Engineer: The target is the bacterial Clp protease adapter protein ClpS: MAESPTPVATPLTTETPSTSAGDGLEARVIVYNCDCHTYQQVIGLFCECIPGMTASRAFELAWKIDHHGEAVVFTGAWKQAEEIAGKLGNGGLRVAIQ

The starting design is a 67-residue minibinder: SMTVRLKRDEEKGEVRIEIEDDGPILSVTRDKDGELEFDISEEAFRNNPEAVKLLPAAALALYLDAQ

Folding the sequences together gives this model.
């Protein structure tokens, strides 16, 4: 279960969120499983970095990441998604924006 | 397969984490006074030992919610 060098350092170069009304306004921050953090560490990072996050919701997300390989942890404005993804990545998590 | 659900009952002021696999295995509930209540099936040990190891993290999460 050794981790490889992180191949996703630049997936944060996300593109072209729509600023018009409709489905294209929302960005999704996705976190992937990496075996590099305990549940407690992930819960702490999510609560610190994601506005409105509760510890119980963070636990649910951590479980999904651990067992499904990934989870969407934030949906919202593209600029806010970029800020959140940056903070989570600085905490050592594998993160992408869609 | 195993599922984890977060449920909130606003009328009672309760938050619950339920872990199920073909029926309930364990749950942790934080009531309106912030107290934790645990319900653990002995079948959880027999069928899903992984679910039982999640209990401390679930309890911590519900405890932190009350802070």
């Amino acid at each position: 279960m050794a981790e490889s060098p992180t191949p996703v350092a630049t997936p944060l170069t996300t593109e072209t969120p729509s600023t018009s009304a409709g489905d294209g306004l929302e960005a999704r921050v996705i976190v992937y499983n990496c075996d590099c953090h305990t549940y407690q560490q992930v819960i702490g990072l999510f609560c610190e970095c994601i506005p409105g996050m509760t510890a119980s919701r963070a636990f649910e997300l951590a479980w999904k990441i651990d067992h499904h390989g990934e989870a969407v942890v934030f949906t919202g404005a593209w600029k806010q998604a970029e800020e959140i993804a940056g903070k989570l990545g600085n905490g050592g998590l594998r993160v992408a924006i869609q | 397969s195993m599922t984890v659900r977060l449920k909130r009952d606003e009328e009672k002021g309760e938050v619950r984490i339920e872990i199920e696999d073909d029926g309930p295995i364990l749950s942790v509930t934080r009531d309106k006074d912030g107290e934790l209540e645990f319900d653990i099936s002995e079948e959880a040990f027999r069928n899903n030992p992984e679910a039982v190891k999640l209990l401390p993290a679930a309890a911590l999460a519900l405890y932190l919610d009350a802070q």

Where is the site?

Analyst: It is mostly helical, comprising the target's Y39, Q40, I43, A55, S56, R57, F59, E60, W63, K64 and H67, plus T54 in a loop. Every structure here is a model, and every binding outcome a prediction drawn from such models.

Engineer: Swaps always refer to the binder. What about T3→I in the first strand with L62→R in the second helix?

Analyst: The start has no reliable placement, so neither residue has known contacts. This variant is expected to be a weaker binder. It also finds no pose, leaving the loss unexplained, and the start remains the incumbent.

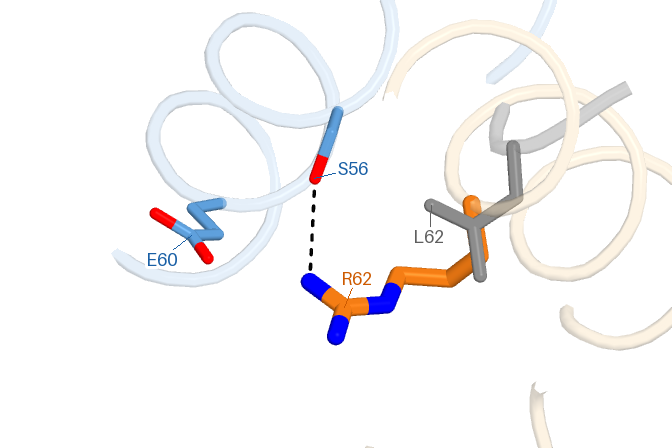
L62→R near the target's S56 and E60, with the old side chain gray, the new one orange and target residues blue. Here and below, any dashes link polar atoms that lie close in one sampled model; the description keeps to bonds found in a majority of the models.

Engineer: And V4→T with A58→M, in that same strand and helix?

Analyst: Again there are no established contacts to begin from. The pair is expected to make a much stronger binder and becomes the incumbent. T4 rests against the target's W63, and M58 against its F59. Methionine's long, flexible chain suits an aromatic surface, but the swaps arrive together, so neither can claim the credit.

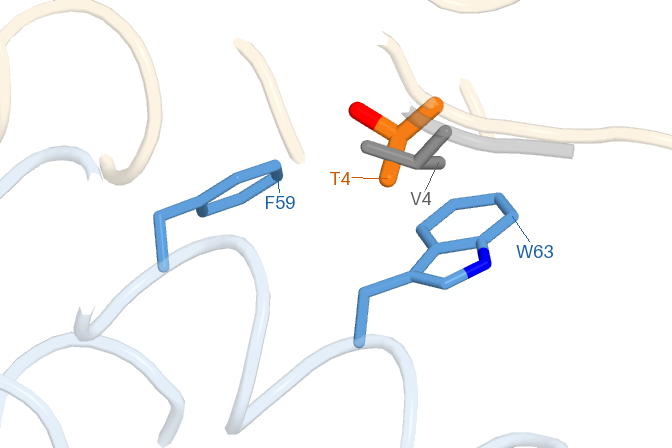
V4→T with the target's F59 and W63.

Engineer: Loop residue M2 lies against the target's W63. What does M2→Q do?

Analyst: A much weaker binder is expected. Glutamine still touches W63, so the contacts don't explain it, though a polar amide may cover the ring less well here.

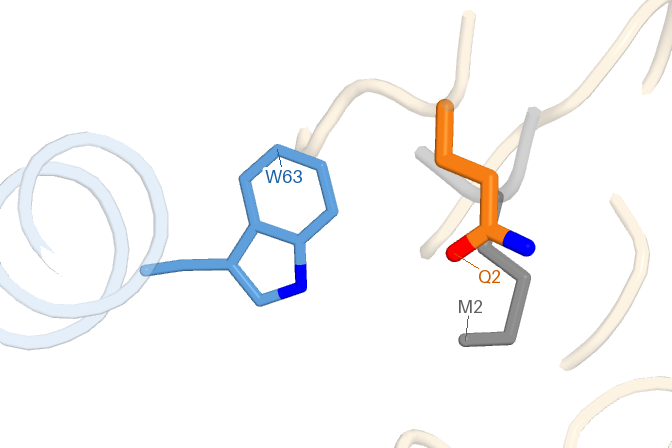
M2→Q beside the target's W63.

Engineer: I17, in the second strand, meets the target's S56 and F59. How about I17→F?

Analyst: That variant is expected to be a far weaker binder, with no dependable pose. The rigid ring may fit poorly where isoleucine sits.

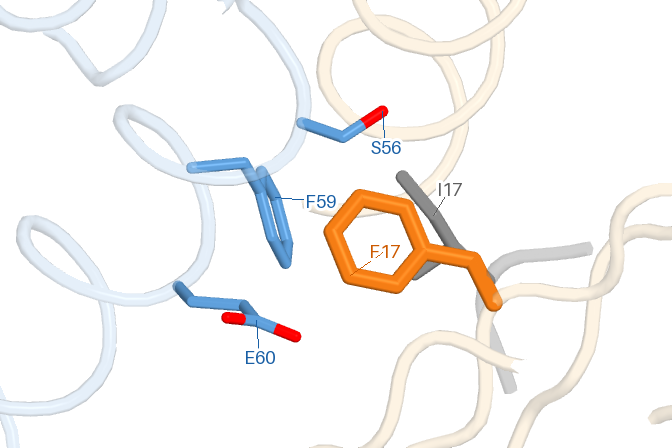
I17→F with the target's S56, F59 and E60.

Engineer: D65, in the second helix, nestles against the target's A55 and S56, hydrogen-bonding to their backbone and to the S56 side chain. What happens with D65→Y?

Analyst: Expect a much weaker binder, whose placement becomes uncertain. A short carboxylate suits the exposed backbone amides at the start of a helix, and tyrosine probably cannot reproduce that arrangement.

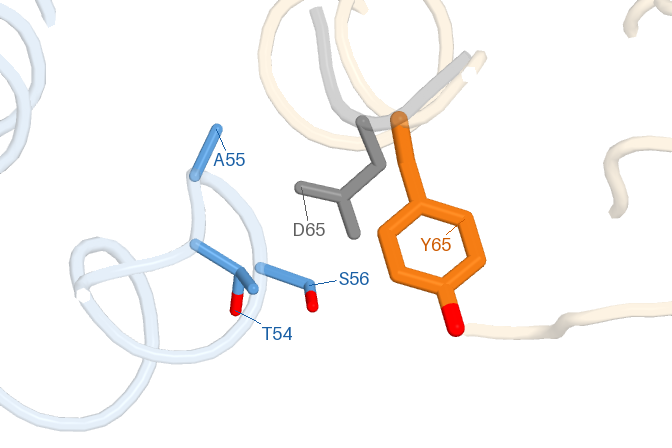
D65→Y laid onto the earlier pose, by the target's T54, A55 and S56.

Engineer: P56 in the binder's second helix only grazes the target's Q40. And P56→A?

Analyst: It too is expected to be a far weaker binder, and it has no settled pose. So faint a contact hardly accounts for that; proline may instead shape the binder's helix.

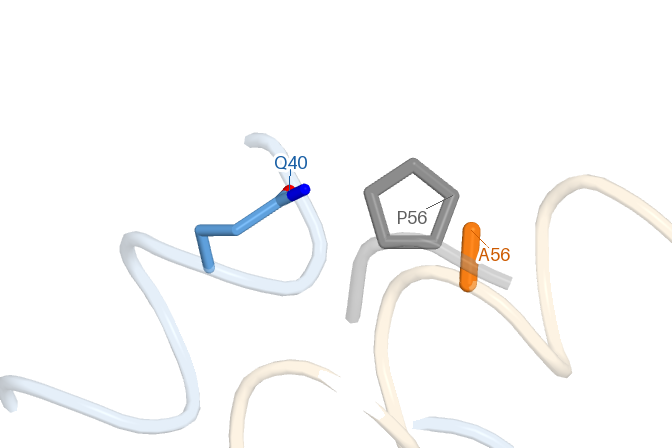
P56→A laid onto the earlier pose, near the target's Q40.

Engineer: Its neighbor A57 sits against the target's Y39 and F59. What about A57→L?

Analyst: The expectation is a weaker binder. Leucine keeps both contacts and reaches the target's Q40 and I43, but the binder's L6 loses the target's E60, and its L60 loses Q40. The extra bulk seems to shift the binder, costing contact elsewhere.

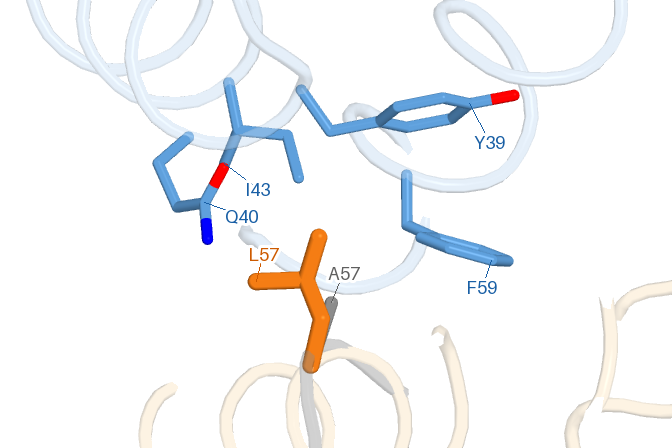
A57→L with the target's Y39, Q40, I43 and F59, the old binder laid onto the new pose.

Engineer: Take L6→I with K53→E. L6, in the first strand, touches the target's S56 and E60, while helical K53 has no lasting contact.

Analyst: Together they are expected to give a much weaker binder. I6 keeps the same partners and E53 gains none, but the binder's M2 comes away from the target's W63. Altered branching or reversed charge could be responsible; the pair doesn't separate them.

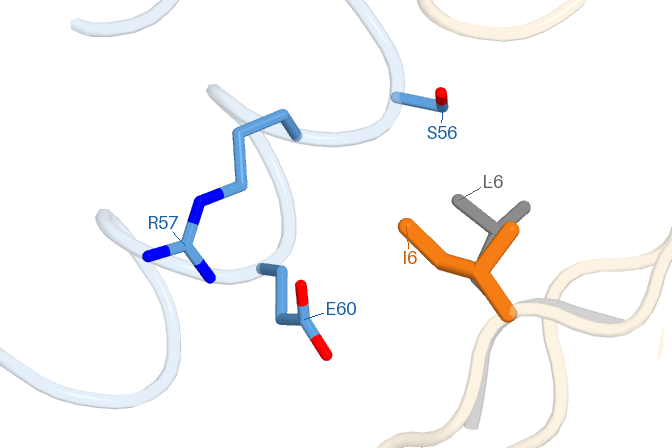
L6→I with the target's S56, R57 and E60.

Engineer: Back at D65, with its hydrogen bonds to the target's A55 and S56, what does D65→A do?

Analyst: This is expected to be a far weaker binder, without a reliable pose. Small alanine fails as large tyrosine does, which points to the missing carboxylate more than to crowding.

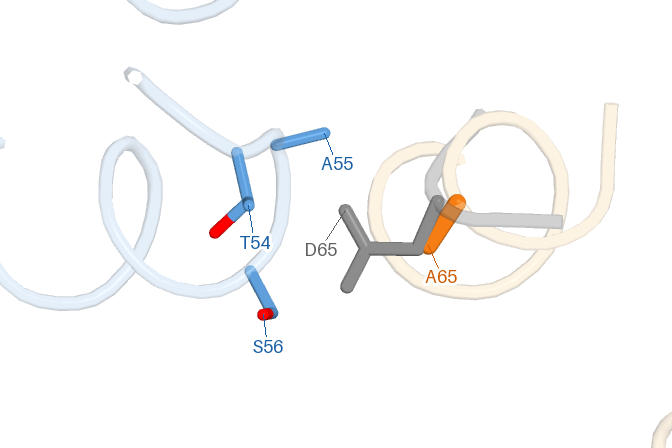
D65→A laid onto the earlier pose, by the target's T54, A55 and S56.

Engineer: And A57→S, where alanine meets the target's Y39 and F59?

Analyst: A much weaker binder is expected. Serine hydrogen-bonds to the target's Q40 and keeps F59, which the binder's T4 now touches too. However, the Y39 contact goes, as does that of the binder's L60 with Q40. Given the leucine result, this spot seems to favor something both small and nonpolar.

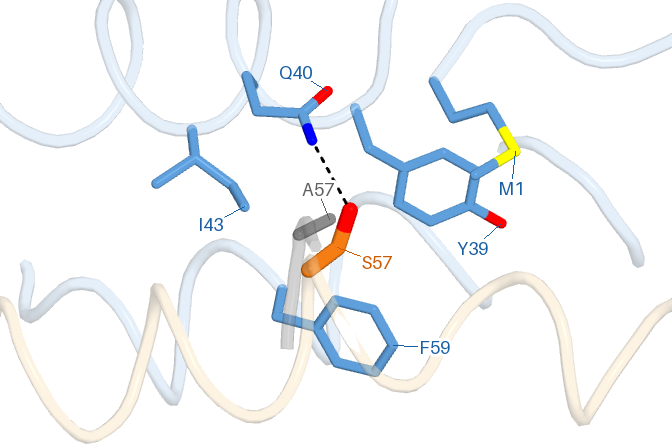
A57→S among the target's Y39, Q40, I43 and F59.

Engineer: The binder's T4 touches the target's W63. What about T4→I?

Analyst: This one is expected to be a stronger binder, and takes over as the incumbent. I4 spans the target's F59, E60, W63 and K64. The binder's L6 gains the target's R57 and its R8 hydrogen-bonds to T54, although its A57 leaves Y39 and its L60 leaves Q40. Isoleucine retains threonine's strand-friendly branching and probably covers the aromatic patch better.

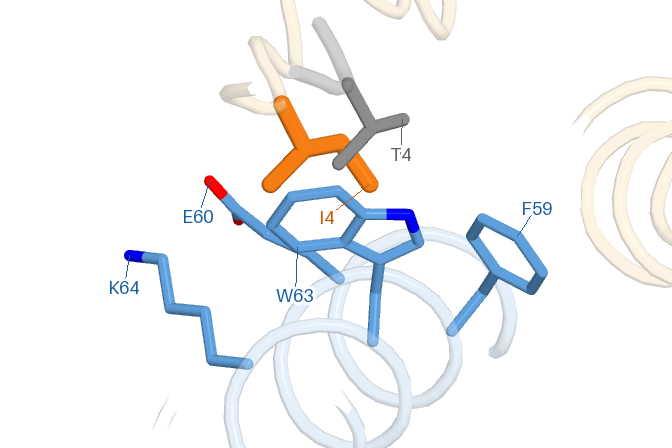
T4→I with the target's F59, E60, W63 and K64.

Engineer: Consider I4→Y with M58→E. I4 has those new contacts, and M58 leans on the target's F59.

Analyst: The result is expected to be a far weaker binder, with no clear pose. Tyrosine may be too bulky, and glutamate puts charge against a nonpolar ring; either could be the cause.

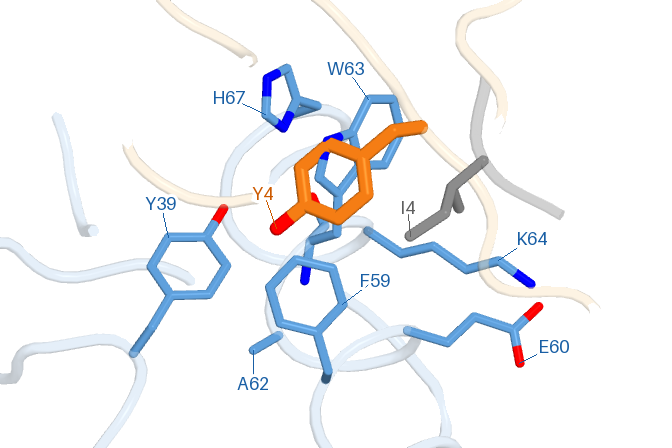
I4→Y laid onto the earlier pose, near the target's F59, E60, W63 and K64.

Engineer: M2 still rests on the target's W63. How does M2→Q fare in this incumbent?

Analyst: Here it is expected to yield a stronger binder, and becomes the incumbent. Q2 touches W63 just as before, so contacts don't explain the reversal. The backgrounds differ only at position 4; perhaps I4 covers W63 well enough to make a polar neighbor acceptable.

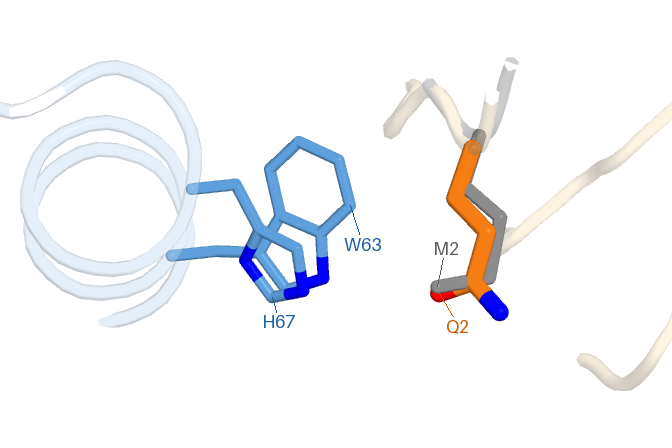
M2→Q with the target's W63 and H67.

Engineer: What about D65→M? The aspartate still hydrogen-bonds to the target's A55 and S56.

Analyst: Expect a much weaker binder that cannot be placed with confidence. Methionine, like tyrosine and alanine, lacks the carboxylate that seems to anchor this end.

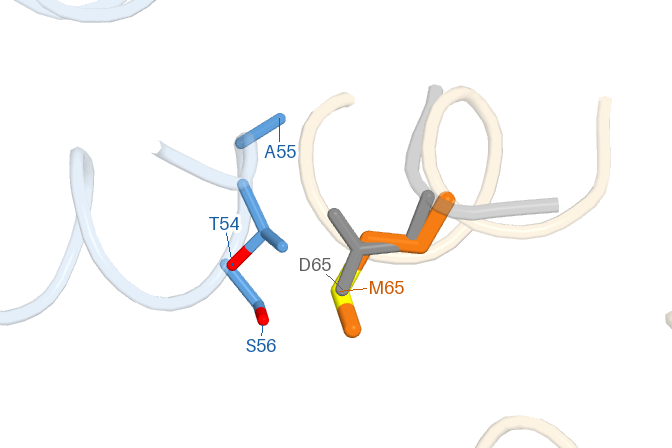
D65→M laid onto the earlier pose, by the target's T54, A55 and S56.

Engineer: The binder's I17 and M58 both contact the target's F59. What do I17→F and M58→A do together?

Analyst: They are expected to produce a far weaker binder, again lacking a defined pose. A bigger residue at 17 apparently doesn't compensate for a smaller one at 58.

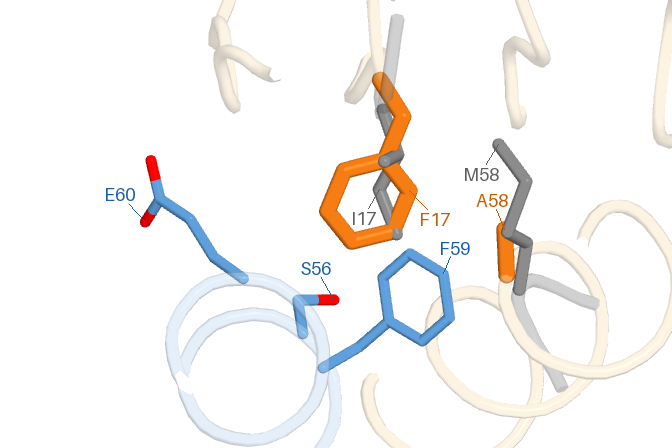
I17→F and M58→A with the target's S56, F59 and E60.

Engineer: And I17→F alone, replacing that same contact with the target's F59?

Analyst: It is expected to be a much weaker binder than the incumbent. A pose survives this time, suggesting that M58 helps hold it. F17 touches the target's S56, F59 and E60, and the binder's L6 gains a backbone hydrogen bond to E60. Added contacts don't explain a loss; the ring may strain the packing.

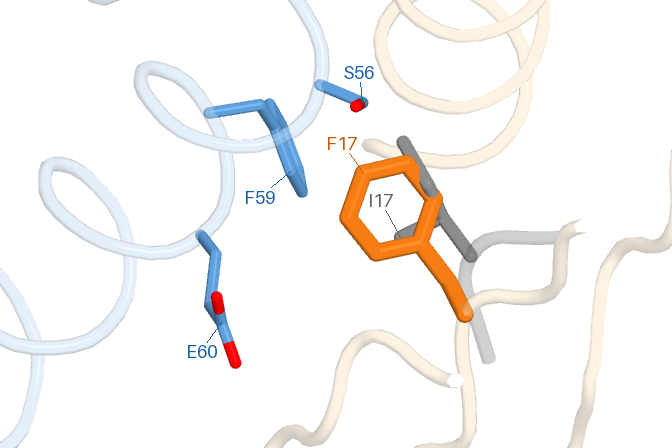
I17→F against the target's S56, F59 and E60.

Engineer: Which design comes out best?

Analyst: The one carrying M2→Q, V4→I by way of threonine, and A58→M. It is expected to be a far stronger binder than the start, and its modeled interface is confident: SQTIRLKRDEEKGEVRIEIEDDGPILSVTRDKDGELEFDISEEAFRNNPEAVKLLPAMALALYLDAQ

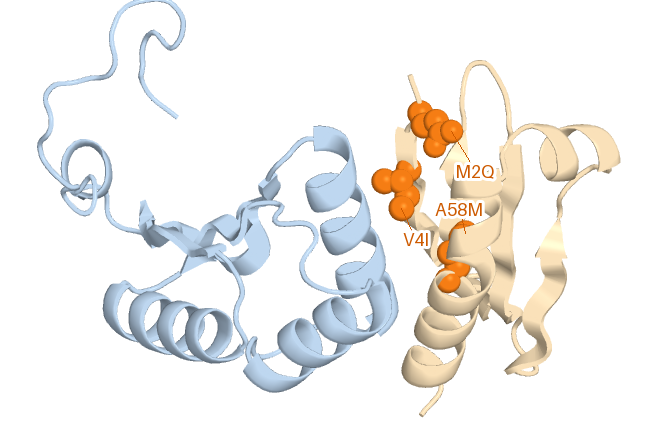
The whole final complex, target pale blue and binder pale orange, with side chains that differ from the start as orange spheres.

Engineer: So what does this target want?

Analyst: The predictions favor nonpolar coverage of the target's F59 and W63, with the binder's isoleucine at 4, isoleucine at 17, alanine at 57 and methionine at 58, supported by L54 against the target's Y39 and F59. They also favor aspartate at binder position 65, hydrogen-bonding to the target's A55 and S56. Nearby, the binder's L6 lies along the target's S56, R57 and E60, and its R8 hydrogen-bonds to T54 and S56.

Glutamine at binder position 2 is favored with I4, but not with T4. The predictions argue against replacing the binder's D65 or P56, putting phenylalanine at 17, or making 57 bulky or polar, even when a swap adds contacts.